Student: Which surface of the target, a Rieske domain-containing protein from Actinomycetaceae, does this nanobody cover?

The target sequence is: MSLQKVCQQNEIEPGEAKAVALADASGKNVRLAIIRDQAGDWFAVEELCPHGEVSLTEGEIGDCEVECWAHSAVFNLATGEATLPSPRPLITYPLTLDGDDVLVDVDAA

The starting nanobody is: QLQLVESGGGLVQAGGSMRLSCAASRNVEFLRMGWHRQAPGKQRELVAKIVRRSIYYADSVKGRFTISRDNTKNTVYLQMNSLKVEDTAVYYCAARDLDGSDEYWGQGTQVTVSS

The predicted pose of the binder on its target:
């Protein structure tokens, strides 16, 4: 388990998202969306919609959900569960809020 | 309908450890689960929260408390280490549906830390 800081809590308001890139244990770049849902809870997921290369940070954020704007696939932020046309569930990552720091473990996907 | 039952509270000496349990009447894996506390004369505060793979700790408890979930037992835990007198409070388990529609609370369990 290797937590890395991705941002400060004050950088993202409820209903907003931020794209971040972290290196995993092998040095591979992992592109993340850090999403704060409308309820104010935090989630880390892969940045790009599995159906296309559209950033989920540009999507419509609801209660524990994000909708990709291009083809309207909807993803549950907690489970990764997806509607069509997404060909697969969204990858999620463990996230911990530690004081003002937002931390993610990209090696525990 | 969701029922939450806290257990594990009691009296403990400062520096000691205690584990609280919150047993739920149904699966907890896909709920927004949290522990709150209310000390005498204070407002209730969020202590720790777990939503699937996301965890939050209040500054006052970070490094000392650990929240965890056992989906096979429908139970959420709060492991409290290095307890201080200021941790004395009634601790409440709370849950909310992922879509935000309903909120549920336990009855509370007293934790008393003696010097």
């Amino acid at each position: 388990m290797s937590l890395q800081k991705v941002c400060q809590q004050n950088e993202i308001e409820p209903g907003e998202a931020k794209a971040v890139a972290l290196a995993d244990a092998s040095g591979k770049n992992v592109r993340l969306a850090i999403i704060r849902d409308q309820a104010g809870d935090w989630f880390a997921v892969e940045e790009l919609c599995p159906h296309g290369e559209v950033s989920l940070t540009e999507g419509e954020i609801g209660d524990c959900e994000v909708e990709c704007w291009a083809h309207s696939a909807v993803f549950n932020l907690a489970t990764g569960e997806a509607t069509l046309p997404s060909p697969r569930p969204l990858i999620t990552y463990p996230l911990t809020l530690d004081g003002d720091d937002v931390l993610v473990d990209v090696d525990a996907a | 309908q969701l029922q939450l039952v806290e257990s594990g509270g009691g009296l403990v000496q400062a520096g000691g450890s205690m584990r609280l349990s919150c047993a739920a009447s149904r699966n907890v894996e896909f709920l927004r689960m949290g522990w709150h506390r209310q000390a005498p004369g204070k407002q209730r505060e969020l202590v720790a929260k777990i939503v699937r793979r996301s965890i939050y700790y209040a500054d006052s408890v970070k490094g000392r408390f650990t929240i965890s979930r056992d989906n096979t037992k429908n139970t959420v835990y709060l492991q409290m280490n290095s307890l201080k007198v200021e941790d004395t409070a009634v601790y409440y388990c709370a849950a909310r549906d992922l879509d935000g529609s309903d909120e549920y609370w336990g009855q509370g369990t007293q934790v008393t830390v003696s010097s």

Tutor: It covers a patch of strands and adjoining loops where acidic side chains lie among hydrophobic ones. CDR2 supplies much of the contact, joined by CDR1, CDR3 and a framework lysine. All structures and binding outcomes here are computed, not measured. Numbering runs sequentially along each chain and follows no antibody scheme.

Student: What does S54G in CDR2 do?

Tutor: It is predicted to weaken binding greatly. The binder's Ser54 hydrogen-bonds to the backbone of target Trp42 and rests against target Leu95. With glycine, the nanobody has no reliable placement. Losing the hydroxyl and loosening the backbone may both contribute. The starting design remains our baseline, the best so far.

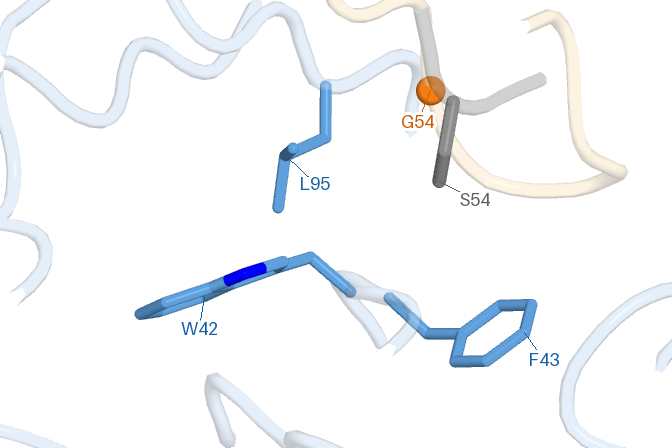
S54G overlaid on the baseline pose, with the old side chain gray, the new residue orange, and target Trp42, Phe43 and Leu95 blue. Here and below, any dashes link polar atoms that lie close in one sampled model; the discussion ignores those that don't recur across predictions.

Student: And I55Q, next door?

Tutor: That variant comes out far behind in the prediction. The binder's Ile55 forms backbone-to-backbone hydrogen bonds with target Leu95 and Leu97, much as neighboring strands do. Glutamine has the same backbone groups, yet no convincing complex emerges. The isoleucine side chain may help hold this segment in shape for pairing.

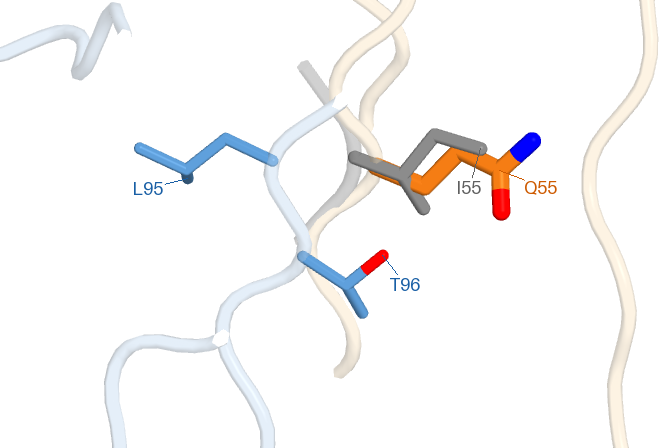
I55Q overlaid on the baseline pose, beside target Leu95 and Thr96.

Student: How does L98M in CDR3 fare?

Tutor: It gives a poorer predicted binder. The binder's Leu98 sits against target Cys64 and Ala78, whereas the methionine variant's docking is uncertain. Both side chains are hydrophobic, so this small patch may prefer leucine's compact, branched shape to a longer, flexible chain.

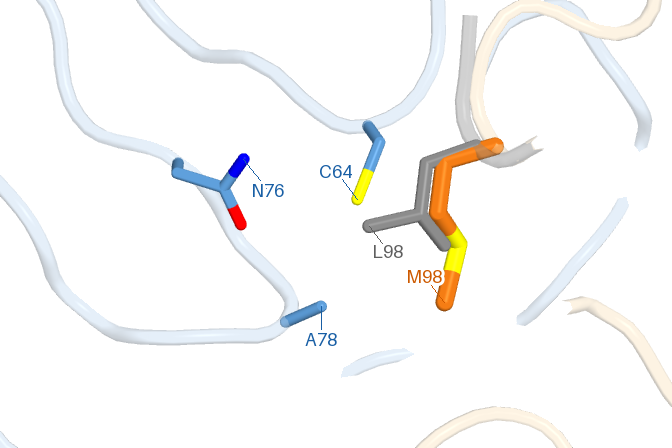
L98M with target Cys64, Asn76 and Ala78.

Student: What about F30L in CDR1?

Tutor: This edit is computed to be favorable. The binder's Phe30 lies against target Thr79, which leucine only grazes, while binder Arg52 gains contact with that threonine. The smaller side chain may make room for its neighbor in the adjacent loop. F30L joins the baseline.

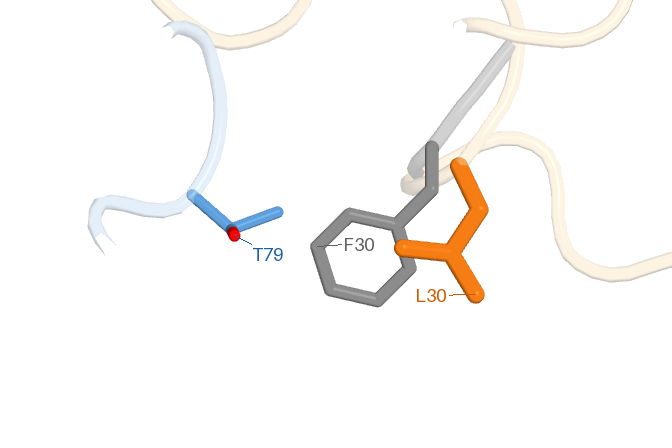
F30L beside target Thr79.

Student: Staying in CDR1, what happens with R32M?

Tutor: It is expected to reduce affinity sharply. The binder's Arg32 forms salt bridges with target Asp37 and Asp41. Methionine keeps much of the length but has no charge, and the variant lacks a dependable pose. The likely cost is leaving those carboxylates without the arginine's positive charge.

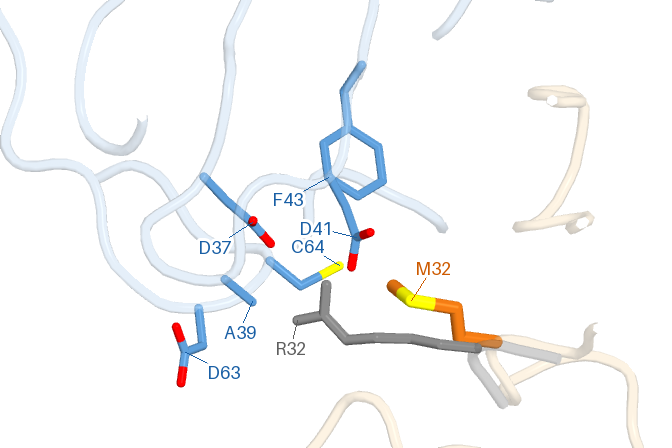
R32M with target Asp37, Asp41, Phe43 and Asp63.

Student: How does S54R compare with the baseline?

Tutor: It falls far behind in the prediction. Serine's hydrogen bond to the backbone of target Trp42 gives way to an arrangement too uncertain to interpret. Arginine is probably too bulky for the space beside target Leu95. Since glycine also fares badly, the position seems to need a side chain that is both small and able to hydrogen-bond.

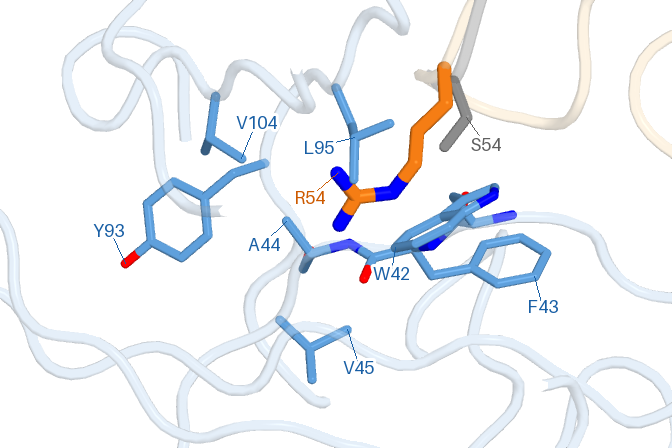
S54R overlaid on the baseline pose, among target residues including Trp42, Phe43, Tyr93 and Leu95.

Student: What does an aromatic ring do in CDR3, with L98Y?

Tutor: That makes a much poorer predicted binder. Leucine's fit against target Cys64 and Ala78 has no trustworthy counterpart in the tyrosine variant. Together with the methionine result, this suggests that shape matters here, and that a large ring with a polar tip suits the patch especially poorly.

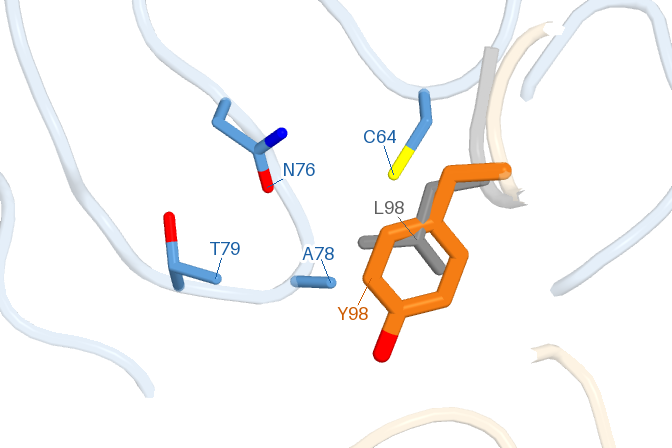
L98Y with target Cys64, Asn76, Ala78 and Thr79.

Student: And R32N, which puts an amide in CDR1?

Tutor: It is computed to be strongly unfavorable. Asparagine is short and neutral, so it cannot reproduce the salt bridges to target Asp37 and Asp41, and the complex is poorly defined. Neither a hydrophobic nor a polar replacement stands in for arginine, which points to a need for charge, probably combined with reach.

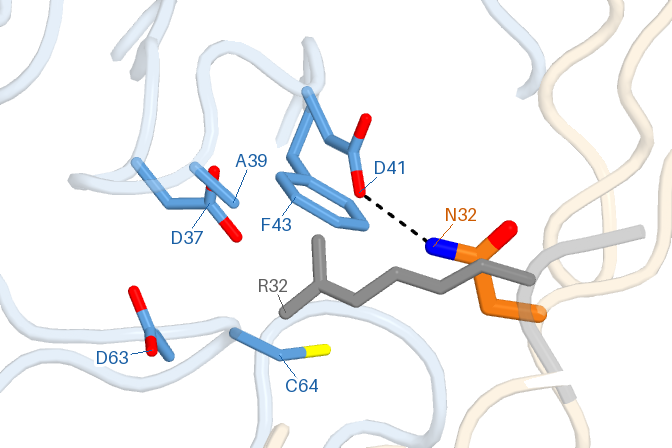
R32N with target Asp37, Asp41, Phe43 and Asp63.

Student: What follows from Y56F in CDR2?

Tutor: Predicted binding is essentially unchanged. The binder's Tyr56 leans on target Leu97, and phenylalanine does the same. The ring appears to provide the contact, with little contribution from the hydroxyl. The baseline keeps tyrosine.

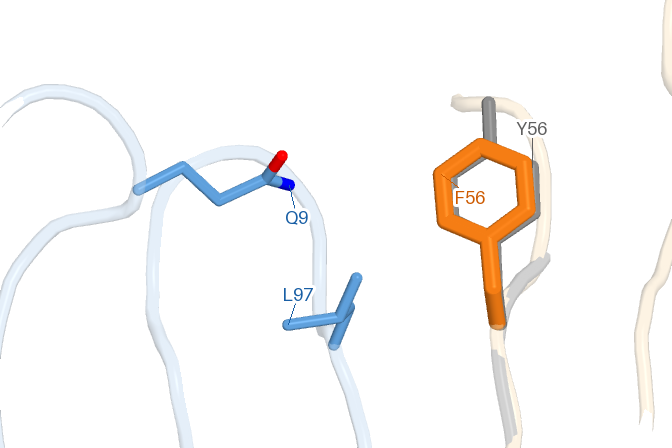
Y56F with target Gln9 and Leu97.

Student: How about I55T?

Tutor: It is predicted to weaken binding severely. The baseline's backbone pairing with target Leu95 and Leu97 can no longer be modelled with confidence. Threonine branches at the same carbon as isoleucine, so branching alone seems insufficient. Threonine and glutamine are both polar, which suggests that hydrophobic bulk supports this part of CDR2.

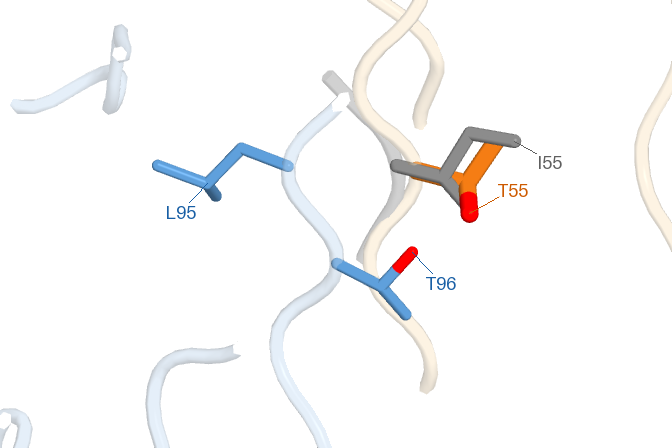
I55T overlaid on the baseline pose, beside target Leu95 and Thr96.

Student: Further along CDR2, what does Y57H do?

Tutor: A large drop in affinity is expected. The binder's Tyr57 only brushes target Leu97, yet with histidine the nanobody finds no settled position. The contacts do not explain an effect this large. Tyrosine might support the nanobody's own structure, but that is conjecture.

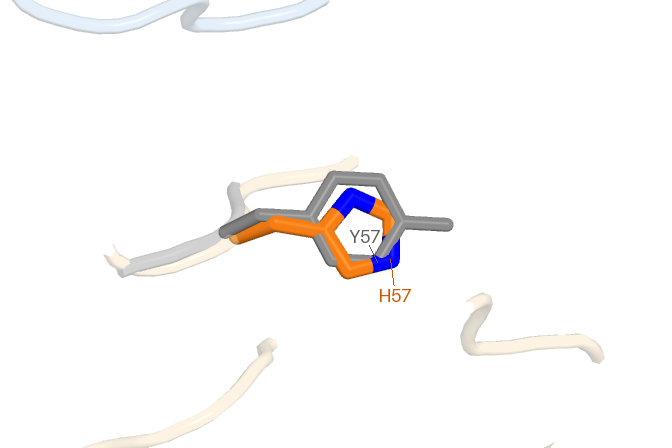
Y57H overlaid on the baseline pose, with no target residue near enough to be drawn.

Student: What is the outcome of D99T in CDR3?

Tutor: This variant comes out ahead in the prediction. The binder's Asp99 lies at the fringe of target Asp63, placing like charges near each other. Threonine makes only light contact with target Asp63 and Cys64, but its surroundings change: binder Arg32 and Arg96 gain salt bridges to Asp63, and the backbone of binder Gly100 hydrogen-bonds to it. Relief of charge repulsion is a plausible cause. The baseline now carries F30L and D99T.

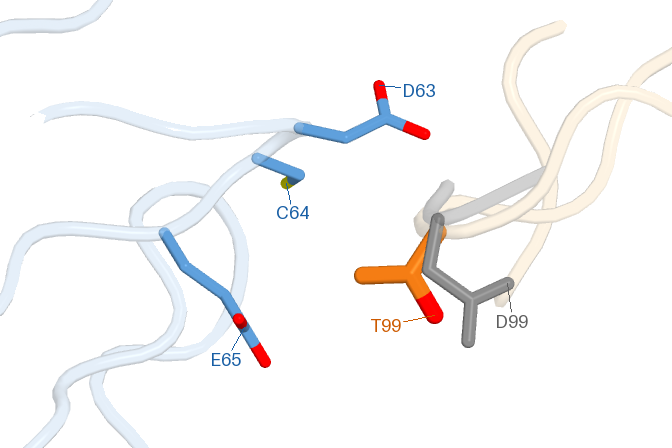
D99T with target Asp63, Cys64 and Glu65.

Student: And G100H, immediately after it in the chain?

Tutor: That edit is computed to be highly unfavorable. The binder's Gly100 offers its backbone to target Asp63, while the histidine variant cannot be placed reliably. Glycine allows backbone angles that other residues resist, so a side chain here may distort the loop or crowd it.

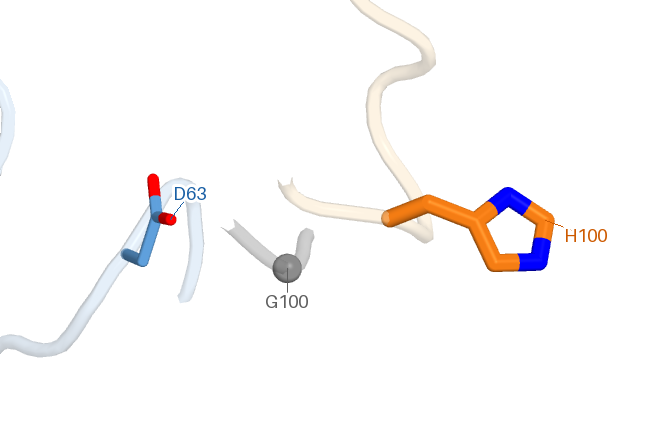
G100H beside target Asp63.

Student: Back in CDR2, how does R52G fare?

Tutor: It is predicted to strengthen binding greatly. The binder's Arg52 lies against target Ala78 and Thr79, whereas glycine scarcely reaches Ala78. Binder Arg53 trades its hydrogen bond to the side chain of target Thr92 for packing against that residue, and binder Arg32 and Arg96 lose their salt bridges to target Asp63.

These contacts alone do not account for the gain. Perhaps a bulky residue is a strained fit here, and glycine lets CDR2 settle more comfortably. R52G enters the baseline alongside F30L and D99T.

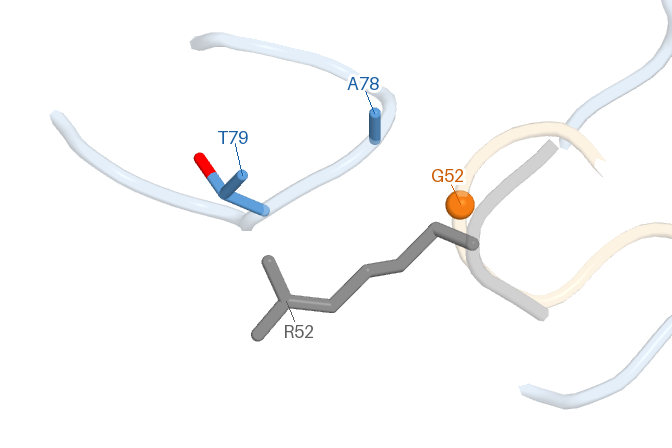
R52G with target Ala78 and Thr79.

Student: What happens with G52F at that same position?

Tutor: The result is a far poorer predicted binder. Phenylalanine presses against target Ala78 and Thr79, the salt bridges from binder Arg32 and Arg96 to target Asp63 return, and binder Arg53 swaps its packing on target Thr92 for the earlier hydrogen bond. Arginine and phenylalanine thus give similar contacts, and both trail glycine badly. That implicates bulk or backbone freedom more than charge, and it shows that added contacts need not improve a prediction. Glycine stays.

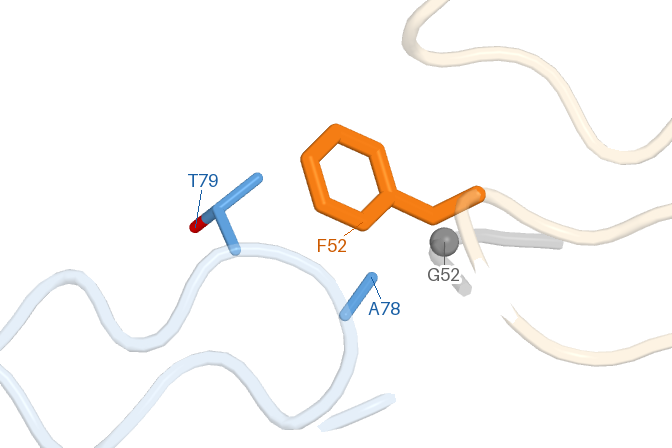
G52F with target Ala78 and Thr79.

Student: What about its neighbor, with R53S?

Tutor: It is expected to reduce affinity. The binder's Arg53 hydrogen-bonds to the backbones of target Thr92 and Ala108 and stretches along target Thr92, Tyr93 and Pro94. Serine retains only the backbone-to-backbone bond with target Leu95. The pairing survives, but serine is apparently too short to reach the surrounding loops, so the baseline keeps arginine.

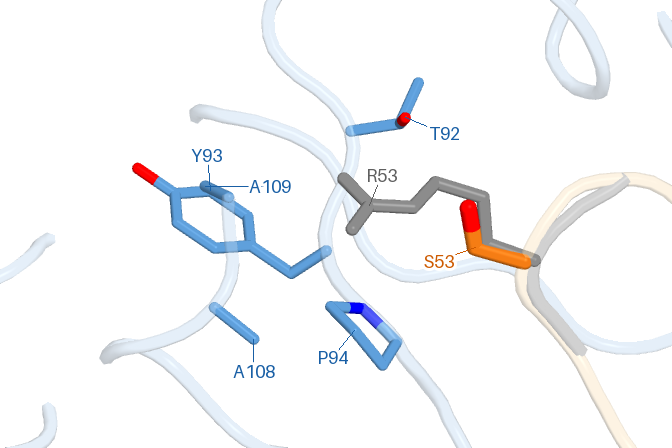
R53S with target Thr92, Tyr93, Pro94 and Ala108.

Student: Which design ranks best overall?

Tutor: The one carrying F30L, R52G and D99T. It comes out far ahead of the start in the prediction, and its interface is modelled with confidence.

Its sequence is: QLQLVESGGGLVQAGGSMRLSCAASRNVELLRMGWHRQAPGKQRELVAKIVGRSIYYADSVKGRFTISRDNTKNTVYLQMNSLKVEDTAVYYCAARDLTGSDEYWGQGTQVTVSS

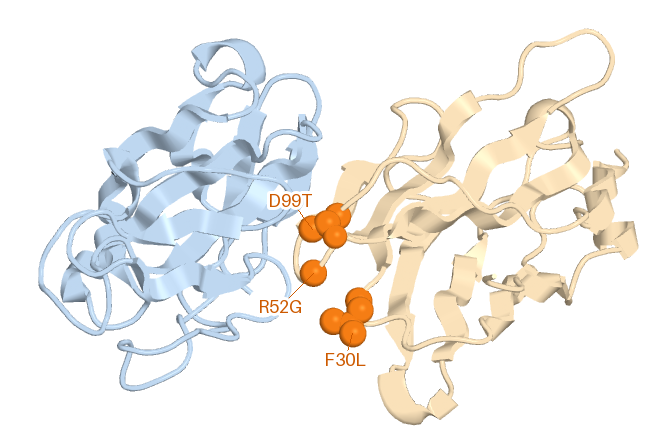
The whole final complex, with the target pale blue, the binder pale orange and the residues that differ from the start as orange spheres.

Student: So what does this target want from a binder?

Tutor: The predictions favor a CDR2 that pairs its backbone with the target strand at Leu95 and Leu97. Along that binder segment, they prefer glycine at 52, the long Arg53, the small hydrogen-bonding Ser54 and the hydrophobic Ile55. Either tyrosine or phenylalanine serves at 56, while tyrosine is much preferred to histidine at 57.

Around this core, the favored design meets acidic residues with positive charge, notably binder Arg32 against target Asp37 and Asp41. Binder Lys49 and Lys62 pair with target Asp41 and Asp98 respectively, and binder Val51 covers target Phe43, though no variant tests those positions. Elsewhere in the binder, the predictions favor leucine at 30 and 98, neutral threonine at 99 and glycine at 100.

They disfavor bulk at binder positions 52, 54 and 100, glycine at 54, a short side chain at 53, polar residues at 55, longer or larger ones at 98, loss of the charge at 32, and an acidic side chain facing target Asp63.